The target was a metal-binding protein from Bacillota, possibly a single domain of it.

Target sequence: MKAYLQNGNFSEIKAIDDVHCIHITQEVRDRCADNYCGFYGKNYMCPPSVGDLEYYQKLILTYQKGLIFSKIYALKNKYDHQGMVNSGLEFRDAIQKINKAAKAENRDCLFFTAGTCSICETCAILSQEPCRFPDETMPSLEASGIDVVTLSRDLGMNYNNGPNKVTYFGLVLYQD

Starting nanobody (VHH), numbered sequentially: EVQLVESGGGLVQAGGSLRLSCVASGITFITGAMAWYRQPPGNERDWVATIKNGKAVTADSVKGRFTVSRDNAKNTLYLQMNSLEPEDTATYYCWDQYYIIWGQGTLVTVSS

The two are predicted to dock like this:
């Protein structure tokens, strides 16, 4: 699995030897439900359609190991919203390509991304149609209720990387 | 029009078994997660089991007793329920992720 991540040029990669260290909390899921990101009910990978919190709690336990990874992007300033959008798109696209490569080799893995699905310009949910790319979508850390702040800190990762930067986190769970 | 229709519910004695079916009908192929939920009398709907891409997970309350499976050729979701207990008495519902639809439910009553 680590070899697949090399193609993403990630800033930090840390191993998770025991998936039980990944905490799923209602507080993180509630942030998504309060529509802080603006996509609640407007994307299949956001609540409510992303699935039940307990489902993710049990799904994680079907894997043995994980890798948490991050990428740091420079912004023009703290108000560089377009820089945030573009960097988020690049980050999710890199993970999507890695996920496709791993799945093409029949790897049993599950990727979590930062932010909601961005494969389509507008999600098919808004037109009441099925997802157009059902094998390519990935849940986000936030929608799955994963406490990435605690997880990154416990593994010695840098969560905040200074002014005029954004750091995105991803997670992959896998079997050997 | 996509519809989910549950069947296989009924009255069963404690320790018995039932197999629930959920047939998805319509012209669109179902590719998302599918799940079983249950609503005990007077209570809220609880998650029971989910299957996606051949990987099945179940709630702790039914682990080892219930098995979710899917037959893609028949467009049918199954819930095999073994070692039934009175606490399993509920209306059981089928759910599909990408259509955000529920079936009408099938009642399971477990007598002591």
């Amino acid at each position: 699995m680590k070899a697949y991540l090399q193609n993403g040029n990630f800033s930090e990669i840390k191993a998770i030897d025991d998936v039980h260290c990944i905490h799923i909390t209602q507080e993180v899921r509630d942030r998504c439900a309060d529509n802080y990101c603006g996509f609640y009910g407007k994307n299949y990978m956001c609540p409510p359609s992303v699935g039940d919190l307990e489902y993710y709690q049990k799904l994680i336990l079907t894997y043995q190991k994980g890798l948490i990874f991050s990428k740091i992007y420079a912004l023009k300033n703290k108000y560089d919203h377009q820089g945030m959008v573009n960097s988020g798109l690049e980050f999710r696209d890199a993970i999507q390509k890695i996920n496709k490569a791993a799945k093409a080799e029949n790897r049993d893995c599950l990727f979590f991304t930062a932010g909601t699905c961005s494969i389509c310009e507008t999600c098919a949910i808004l037109s009441q149609e099925p997802c157009r790319f059902p094998d390519e979508t990935m849940p986000s850390l936030e929608a799955s209720g994963i406490d990435v702040v605690t997880l990154s800190r416990d593994l010695g990762m840098n969560y905040n990387n200074g002014p005029n930067k954004v750091t995105y986190f991803g997670l992959v769970l896998y079997q050997d | 029009e996509v519809q989910l229709v549950e069947s296989g519910g009924g009255l069963v004695q404690a320790g018995g078994s039932l197999r629930l079916s959920c047939v998805a009908s319509g012209i669109t192929f179902i590719t998302g997660a599918m799940a079983w939920y249950r609503q005990p009398p007077g209570n809220e709907r609880d998650w029971v089991a989910t299957i996606k891409n051949g990987k099945a997970v179940t709630a702790d309350s039914v682990k080892g007793r219930f098995t979710v499976s899917r037959d893609n050729a028949k467009n049918t979701l199954y819930l095999q329920m073994n070692s039934l207990e009175p606490e399993d008495t509920a209306t059981y519902y089928c759910w599909d992720q990408y259509y955000i639809i529920w079936g009408q439910g099938t009642l399971v009553t477990v007598s002591s």

All structures and effects on binding were computed predictions, and none was measured.

Under K52R/K55S/Y98I, predicted binding was far worse than for the starting design, the initial incumbent. No reliable pose emerged. In CDR2, binder K55 had formed a salt bridge with target D108. In CDR3, Y98 had packed against target Y44, M45, C131 and P134 and hydrogen-bonded to T137. Losing either side chain could have contributed.

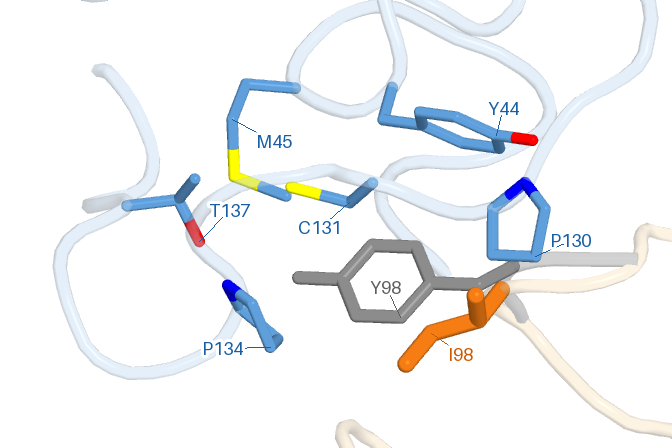
Y98I overlaid on the earlier pose, with the old side chain gray, the new one orange and target residues, including Y44, M45 and P134, blue. Each close-up shows one of several predicted models, with close polar atoms joined by dashes; the text counts only contacts that most of the models share.

The T28R/Q97E/Y98P variant was a far weaker predicted binder and could not be placed confidently. Binder T28 in CDR1 had made no lasting contact, whereas Q97 in CDR3 had hydrogen-bonded to the backbone of target S49. Glutamate lacks glutamine's amide donor and proline constrains the loop, so either might have disturbed CDR3.

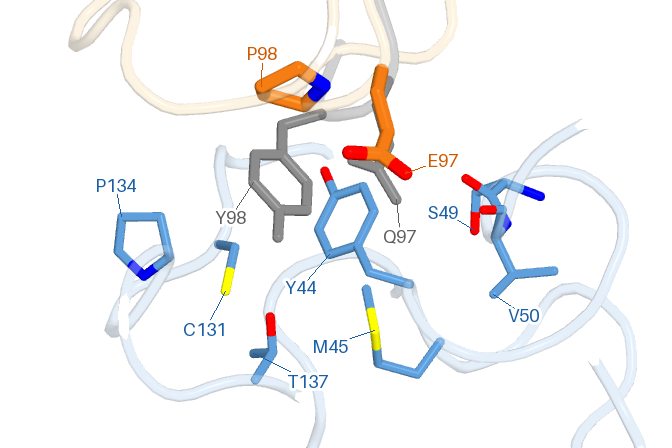
Y98P and Q97E overlaid on the earlier pose, near target Y44, S49 and C131.

Carrying Y98Q/Y99L, the modelled complex appeared less stable than the incumbent. Binder L99 packed on target P130 as the tyrosine had. Q98 kept the backbone hydrogen bond to target Y44 but lost the ring's packing and the bond to T137, apparently without compensation.

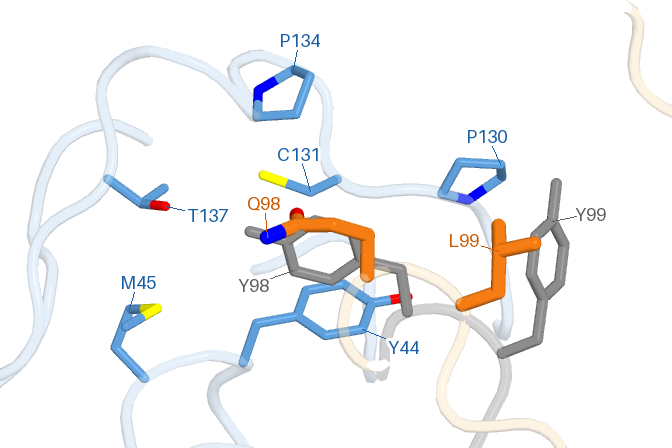
Y98Q and Y99L near target Y44, P130 and P134.

The binder bearing G32N/K52R outperformed the incumbent in the prediction and replaced it. In CDR1, where glycine had made no steady contact, N32 hydrogen-bonded to target D135 and the backbone of P134. Binder R52, like the lysine, only grazed the target. The new polar contacts offered a plausible explanation, although neither mutation was tested alone.

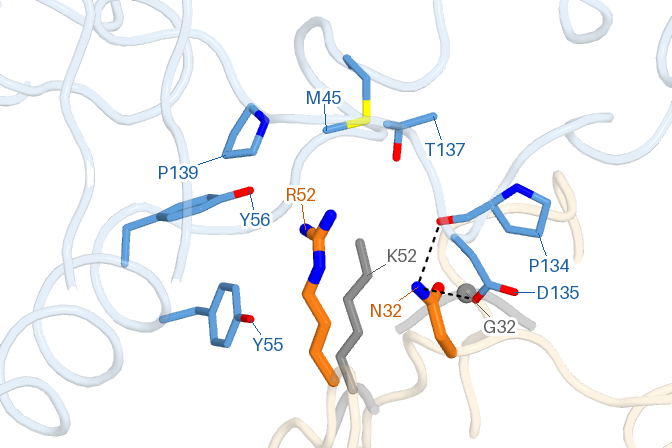
K52R and G32N near target Y55, P134, D135 and T137.

T50L/Q97F was classed as strongly affinity-reducing in the prediction, with no dependable pose. Binder T50 in CDR2 had packed on target Y55, and Q97 had lain in light contact with target Y44, M45, S49 and V50. The bulkier, nonpolar replacements may have fitted these sites poorly.

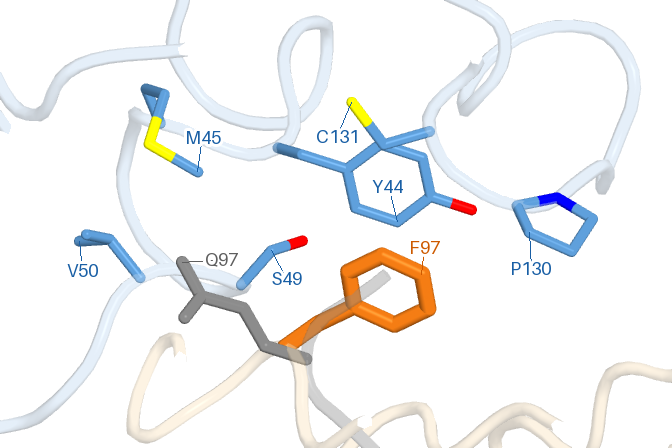
Q97F near target Y44, M45, S49 and V50.

With A59V/Y98L/Y99W, the binder's predicted hold was far looser and its placement uncertain. Binder A59 had only brushed target E54, while Y99 had rested on P130. Leucine could not reproduce the hydrogen bond from binder Y98 to target T137, but the responsible mutation could not be identified.

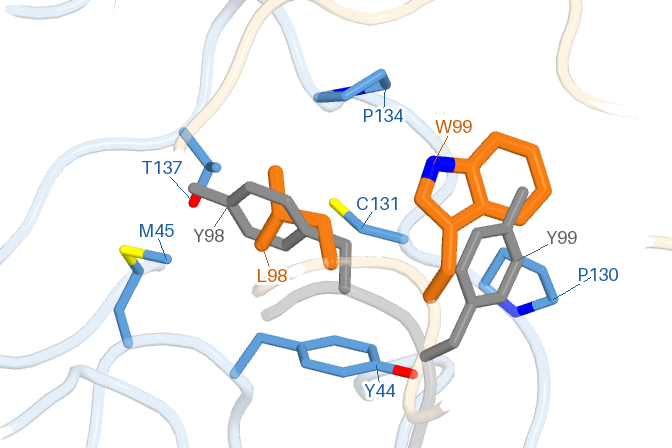
Y98L and Y99W near target M45, P130, P134 and T137.

Under K55Q/Y99S, computed binding was much worse, and no credible pose was found. Binder K55 had packed on target T62 and Y63 while pairing with D108. Neutral glutamine could not form that salt bridge, and serine offered less surface to target P130. Either loss might have mattered.

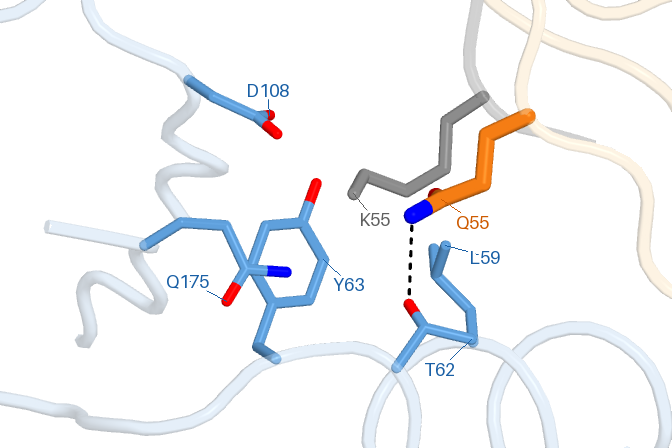
K55Q near target T62, Y63 and D108.

The A59D/Y98S/I100M variant was predicted to bind far more weakly and had no settled pose. It introduced an acid near target E54, removed the binder's Y98 ring and replaced I100, a CDR3 residue that had packed on target Y44, I125 and Q128. Charge repulsion and altered packing were both possible causes.

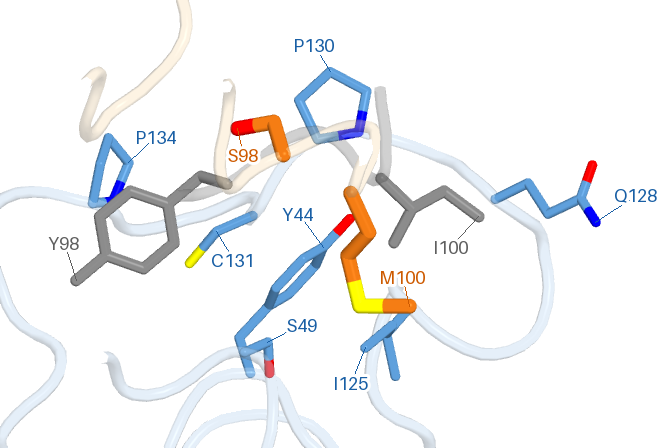
Y98S and I100M near target Y44, I125, Q128 and P134.

Carrying T31G/T58S/Y99T, the modelled complex appeared more stable, and this candidate became the incumbent. In CDR1, binder position 31 exchanged packing on target P134 for a backbone hydrogen bond to D135, while N32 lost its bond to the P134 backbone. Binder S58 remained peripheral, and T99 still packed on target P130, so that contact did not require a ring. These exchanges did not clearly explain the gain.

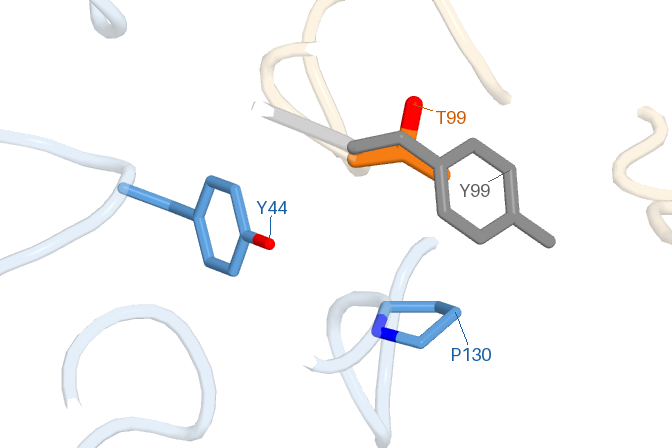
Y99T near target Y44 and P130.

The binder bearing Q97I fell far below the incumbent in the prediction. Binder Q97 had hydrogen-bonded to the backbone of target S49 and V50, whereas isoleucine only packed on M45 and V50. Framework residues Y37 and W47 also lost contact with target D52. This single mutation suggested that the site needed a polar partner for its backbone, which hydrophobic packing could not replace.

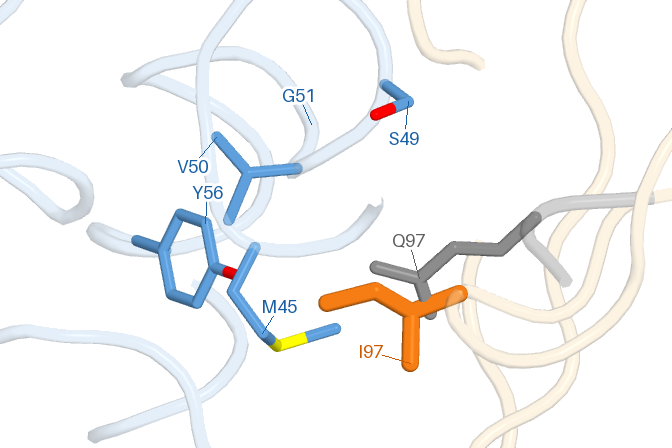
Q97I near target M45, S49 and V50.

T50F/V57M/Q97L was predicted to reduce affinity sharply, and the pose shifted. Binder F50 reached beyond target Y55 to K58, L59 and T62, while M57 in CDR2 kept contact with target K58 but lost Y55. Binder L97 packed on target M45 without glutamine's hydrogen bonds. As with Q97I, the framework contacts to target D52 disappeared, pointing to position 97 as a likely contributor.

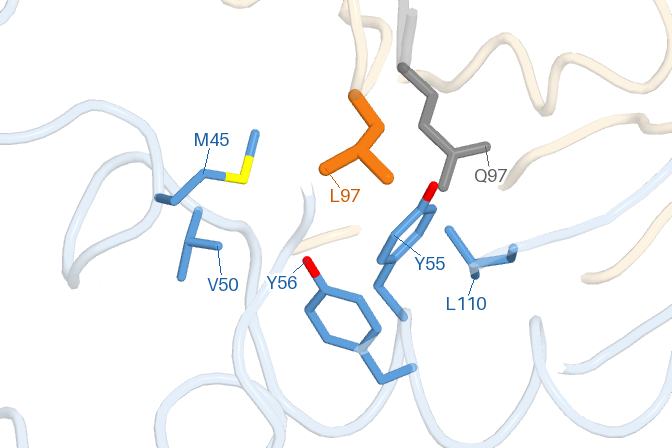
Q97L near target M45, V50 and Y55, with the old binder overlaid on the new pose.

With T50D/S58Y/I100V, the computed hold on the target was much looser. Binder D50 still lay against target Y55, Y58 remained peripheral, and V100 kept target Y44 but exchanged I125 for S49. Binder G31 lost its bond to target D135. Placing a carboxylate against an aromatic ring or shortening the side chain at 100 may have been costly.

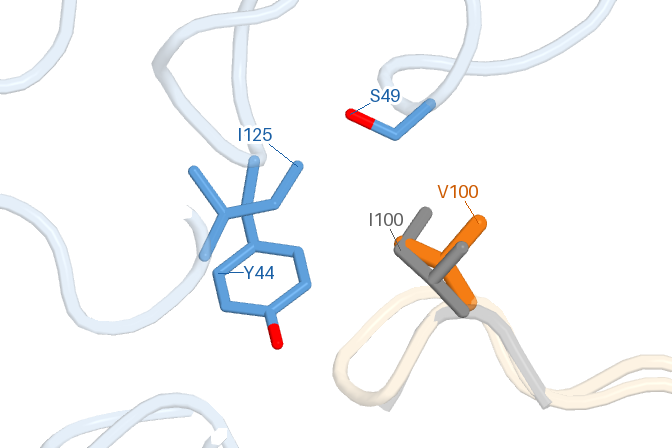
I100V near target Y44, S49 and I125.

Under Y98G, predicted binding was better, and the mutation was carried forward. The ring's packing on target M45, C131 and P134 disappeared, but the main-chain hydrogen bond with C131 survived. Binder N32 regained its bond to the target's P134 backbone, although G31 and T99 lost contacts. The ring was therefore dispensable here. Glycine may have let the loop settle in a way that the other replacements, all tested alongside further mutations, did not.

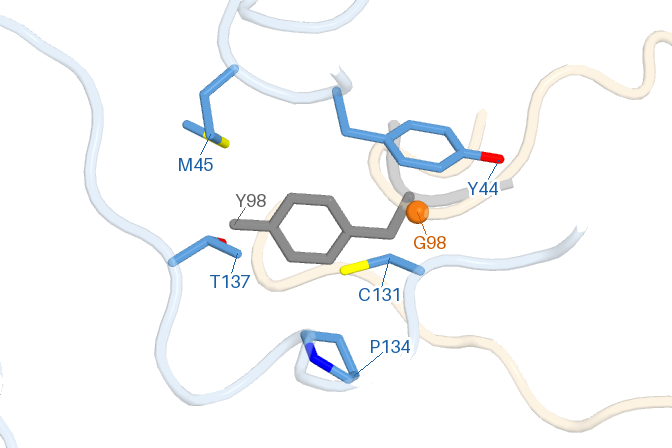
Y98G near target M45, C131 and P134.

The F29I/A33I variant was a stronger predicted binder and became the incumbent. In CDR1, position 29 made no steady contact before or after, but I33 packed on target Y55, which alanine had scarcely reached. Binder R52 gained hydrogen bonds to the backbone of target P134 and T137, and N32 switched from bonding with P134 to packing on it. Fuller coverage of the target's Y55 ring was a plausible, though unisolated, cause.

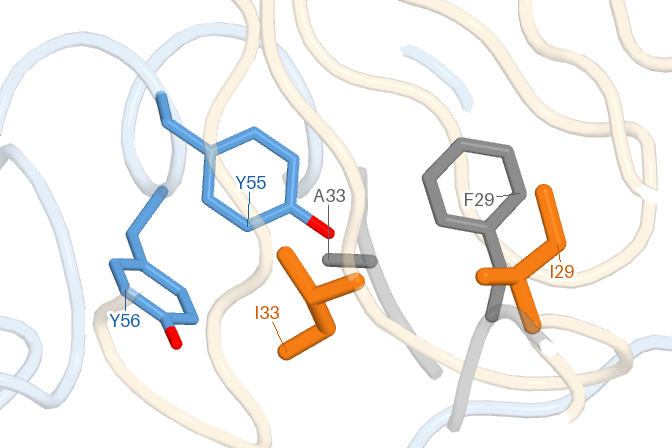
A33I and F29I with target Y55 and Y56.

Carrying R52S/G98Y, the modelled complex appeared far less stable. The restored binder Y98 packed on target C131 and P134 and hydrogen-bonded to P134 and T137. However, S52 lost arginine's bonds to those same residues, and I33 lost its packing on target Y55. Tyrosine apparently could not stand in for arginine at this loop.

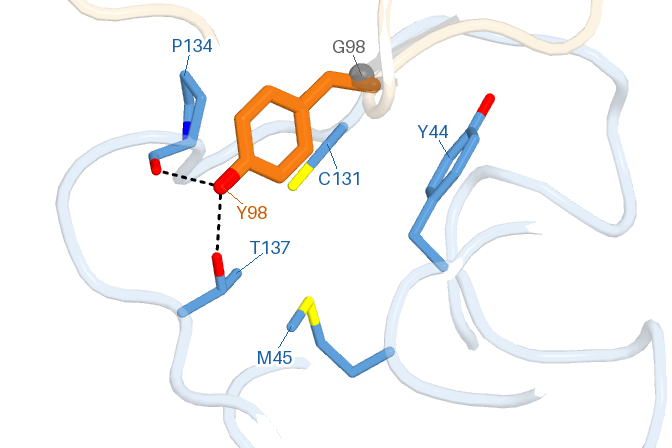
G98Y near target C131, P134 and T137.

The binder bearing N32D/I33G/I100L greatly underperformed the incumbent in the prediction and had no trustworthy pose. Glycine removed the side chain that had covered target Y55, and aspartate brought negative charge near target D135. Leucine changed the shape that had fitted target Y44, S49 and I125. Their separate effects were unresolved.

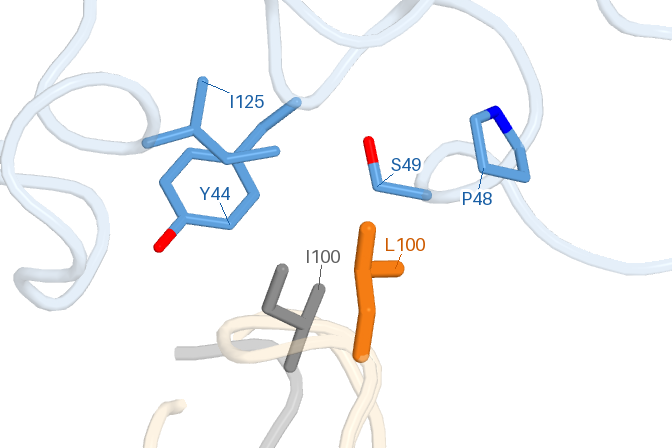
I100L near target Y44, S49 and I125.

G31M/R52K was predicted to be strongly affinity-reducing. Binder M31 packed on target P134 and D135, which glycine had only skimmed. K52 kept the positive charge but lost the hydrogen bonds to target P134 and T137, and binder I33 again lost contact with target Y55. This suggested that arginine's multi-donor guanidinium group mattered beyond its charge, although methionine's bulk could also have interfered.

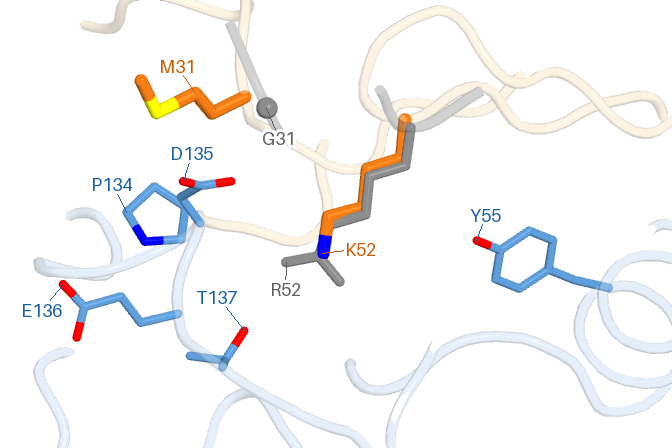
R52K and G31M near target P134, D135 and T137.

With K55S/S58D, the predicted hold was far looser, and the binder could not be positioned reliably. Binder K55 had packed on target L59 and Y63, hydrogen-bonded to T62 and formed the salt bridge with D108. Short, neutral serine was unlikely to replace these interactions, whereas binder S58 had been marginal. Every candidate lacking K55 fared badly, although each carried other mutations.

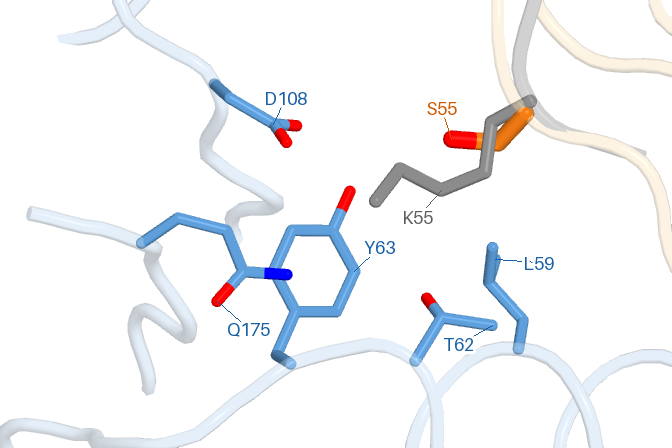
K55S overlaid on the earlier pose, near target L59, T62, Y63 and D108.

The best design combined F29I/T31G/G32N/A33I/K52R/T58S/Y98G/Y99T. It had a confidently modelled interface and was predicted to bind far better than the starting nanobody.

Final sequence: EVQLVESGGGLVQAGGSLRLSCVASGITIIGNIMAWYRQPPGNERDWVATIRNGKAVSADSVKGRFTVSRDNAKNTLYLQMNSLEPEDTATYYCWDQGTIIWGQGTLVTVSS

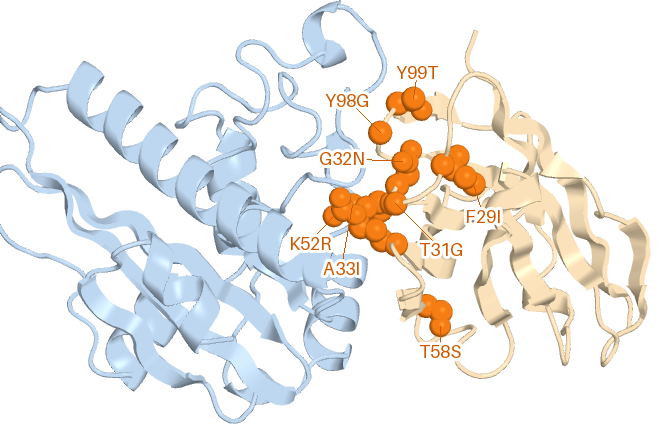
The final complex, with the target pale blue, the binder pale orange and side chains that differ from the start as orange spheres.

On the target's helical face, the predictions favored covering Y55 with binder I33, W47, T50 and V57, and pairing target D108 and K58 with binder K55 and D60. Framework Y37 and W47 engaged target D52. The target loop from P130 to T137 was best met by arginine at binder position 52 for hydrogen bonding, asparagine at 32 against P134, glycine at 98 for main-chain pairing with C131, and threonine at 99 against P130. Glutamine at 97 supplied hydrogen bonds to the target backbone around S49, and isoleucine at 100 packed on target Y44, S49 and I125.

The clearest change to avoid was a hydrophobic residue at binder position 97. On evidence from combined mutations only, the predictions also disfavored removing K55, replacing R52 once it was hydrogen-bonded, stripping the side chain from 33, placing bulk or an acid at 50, and substituting I100.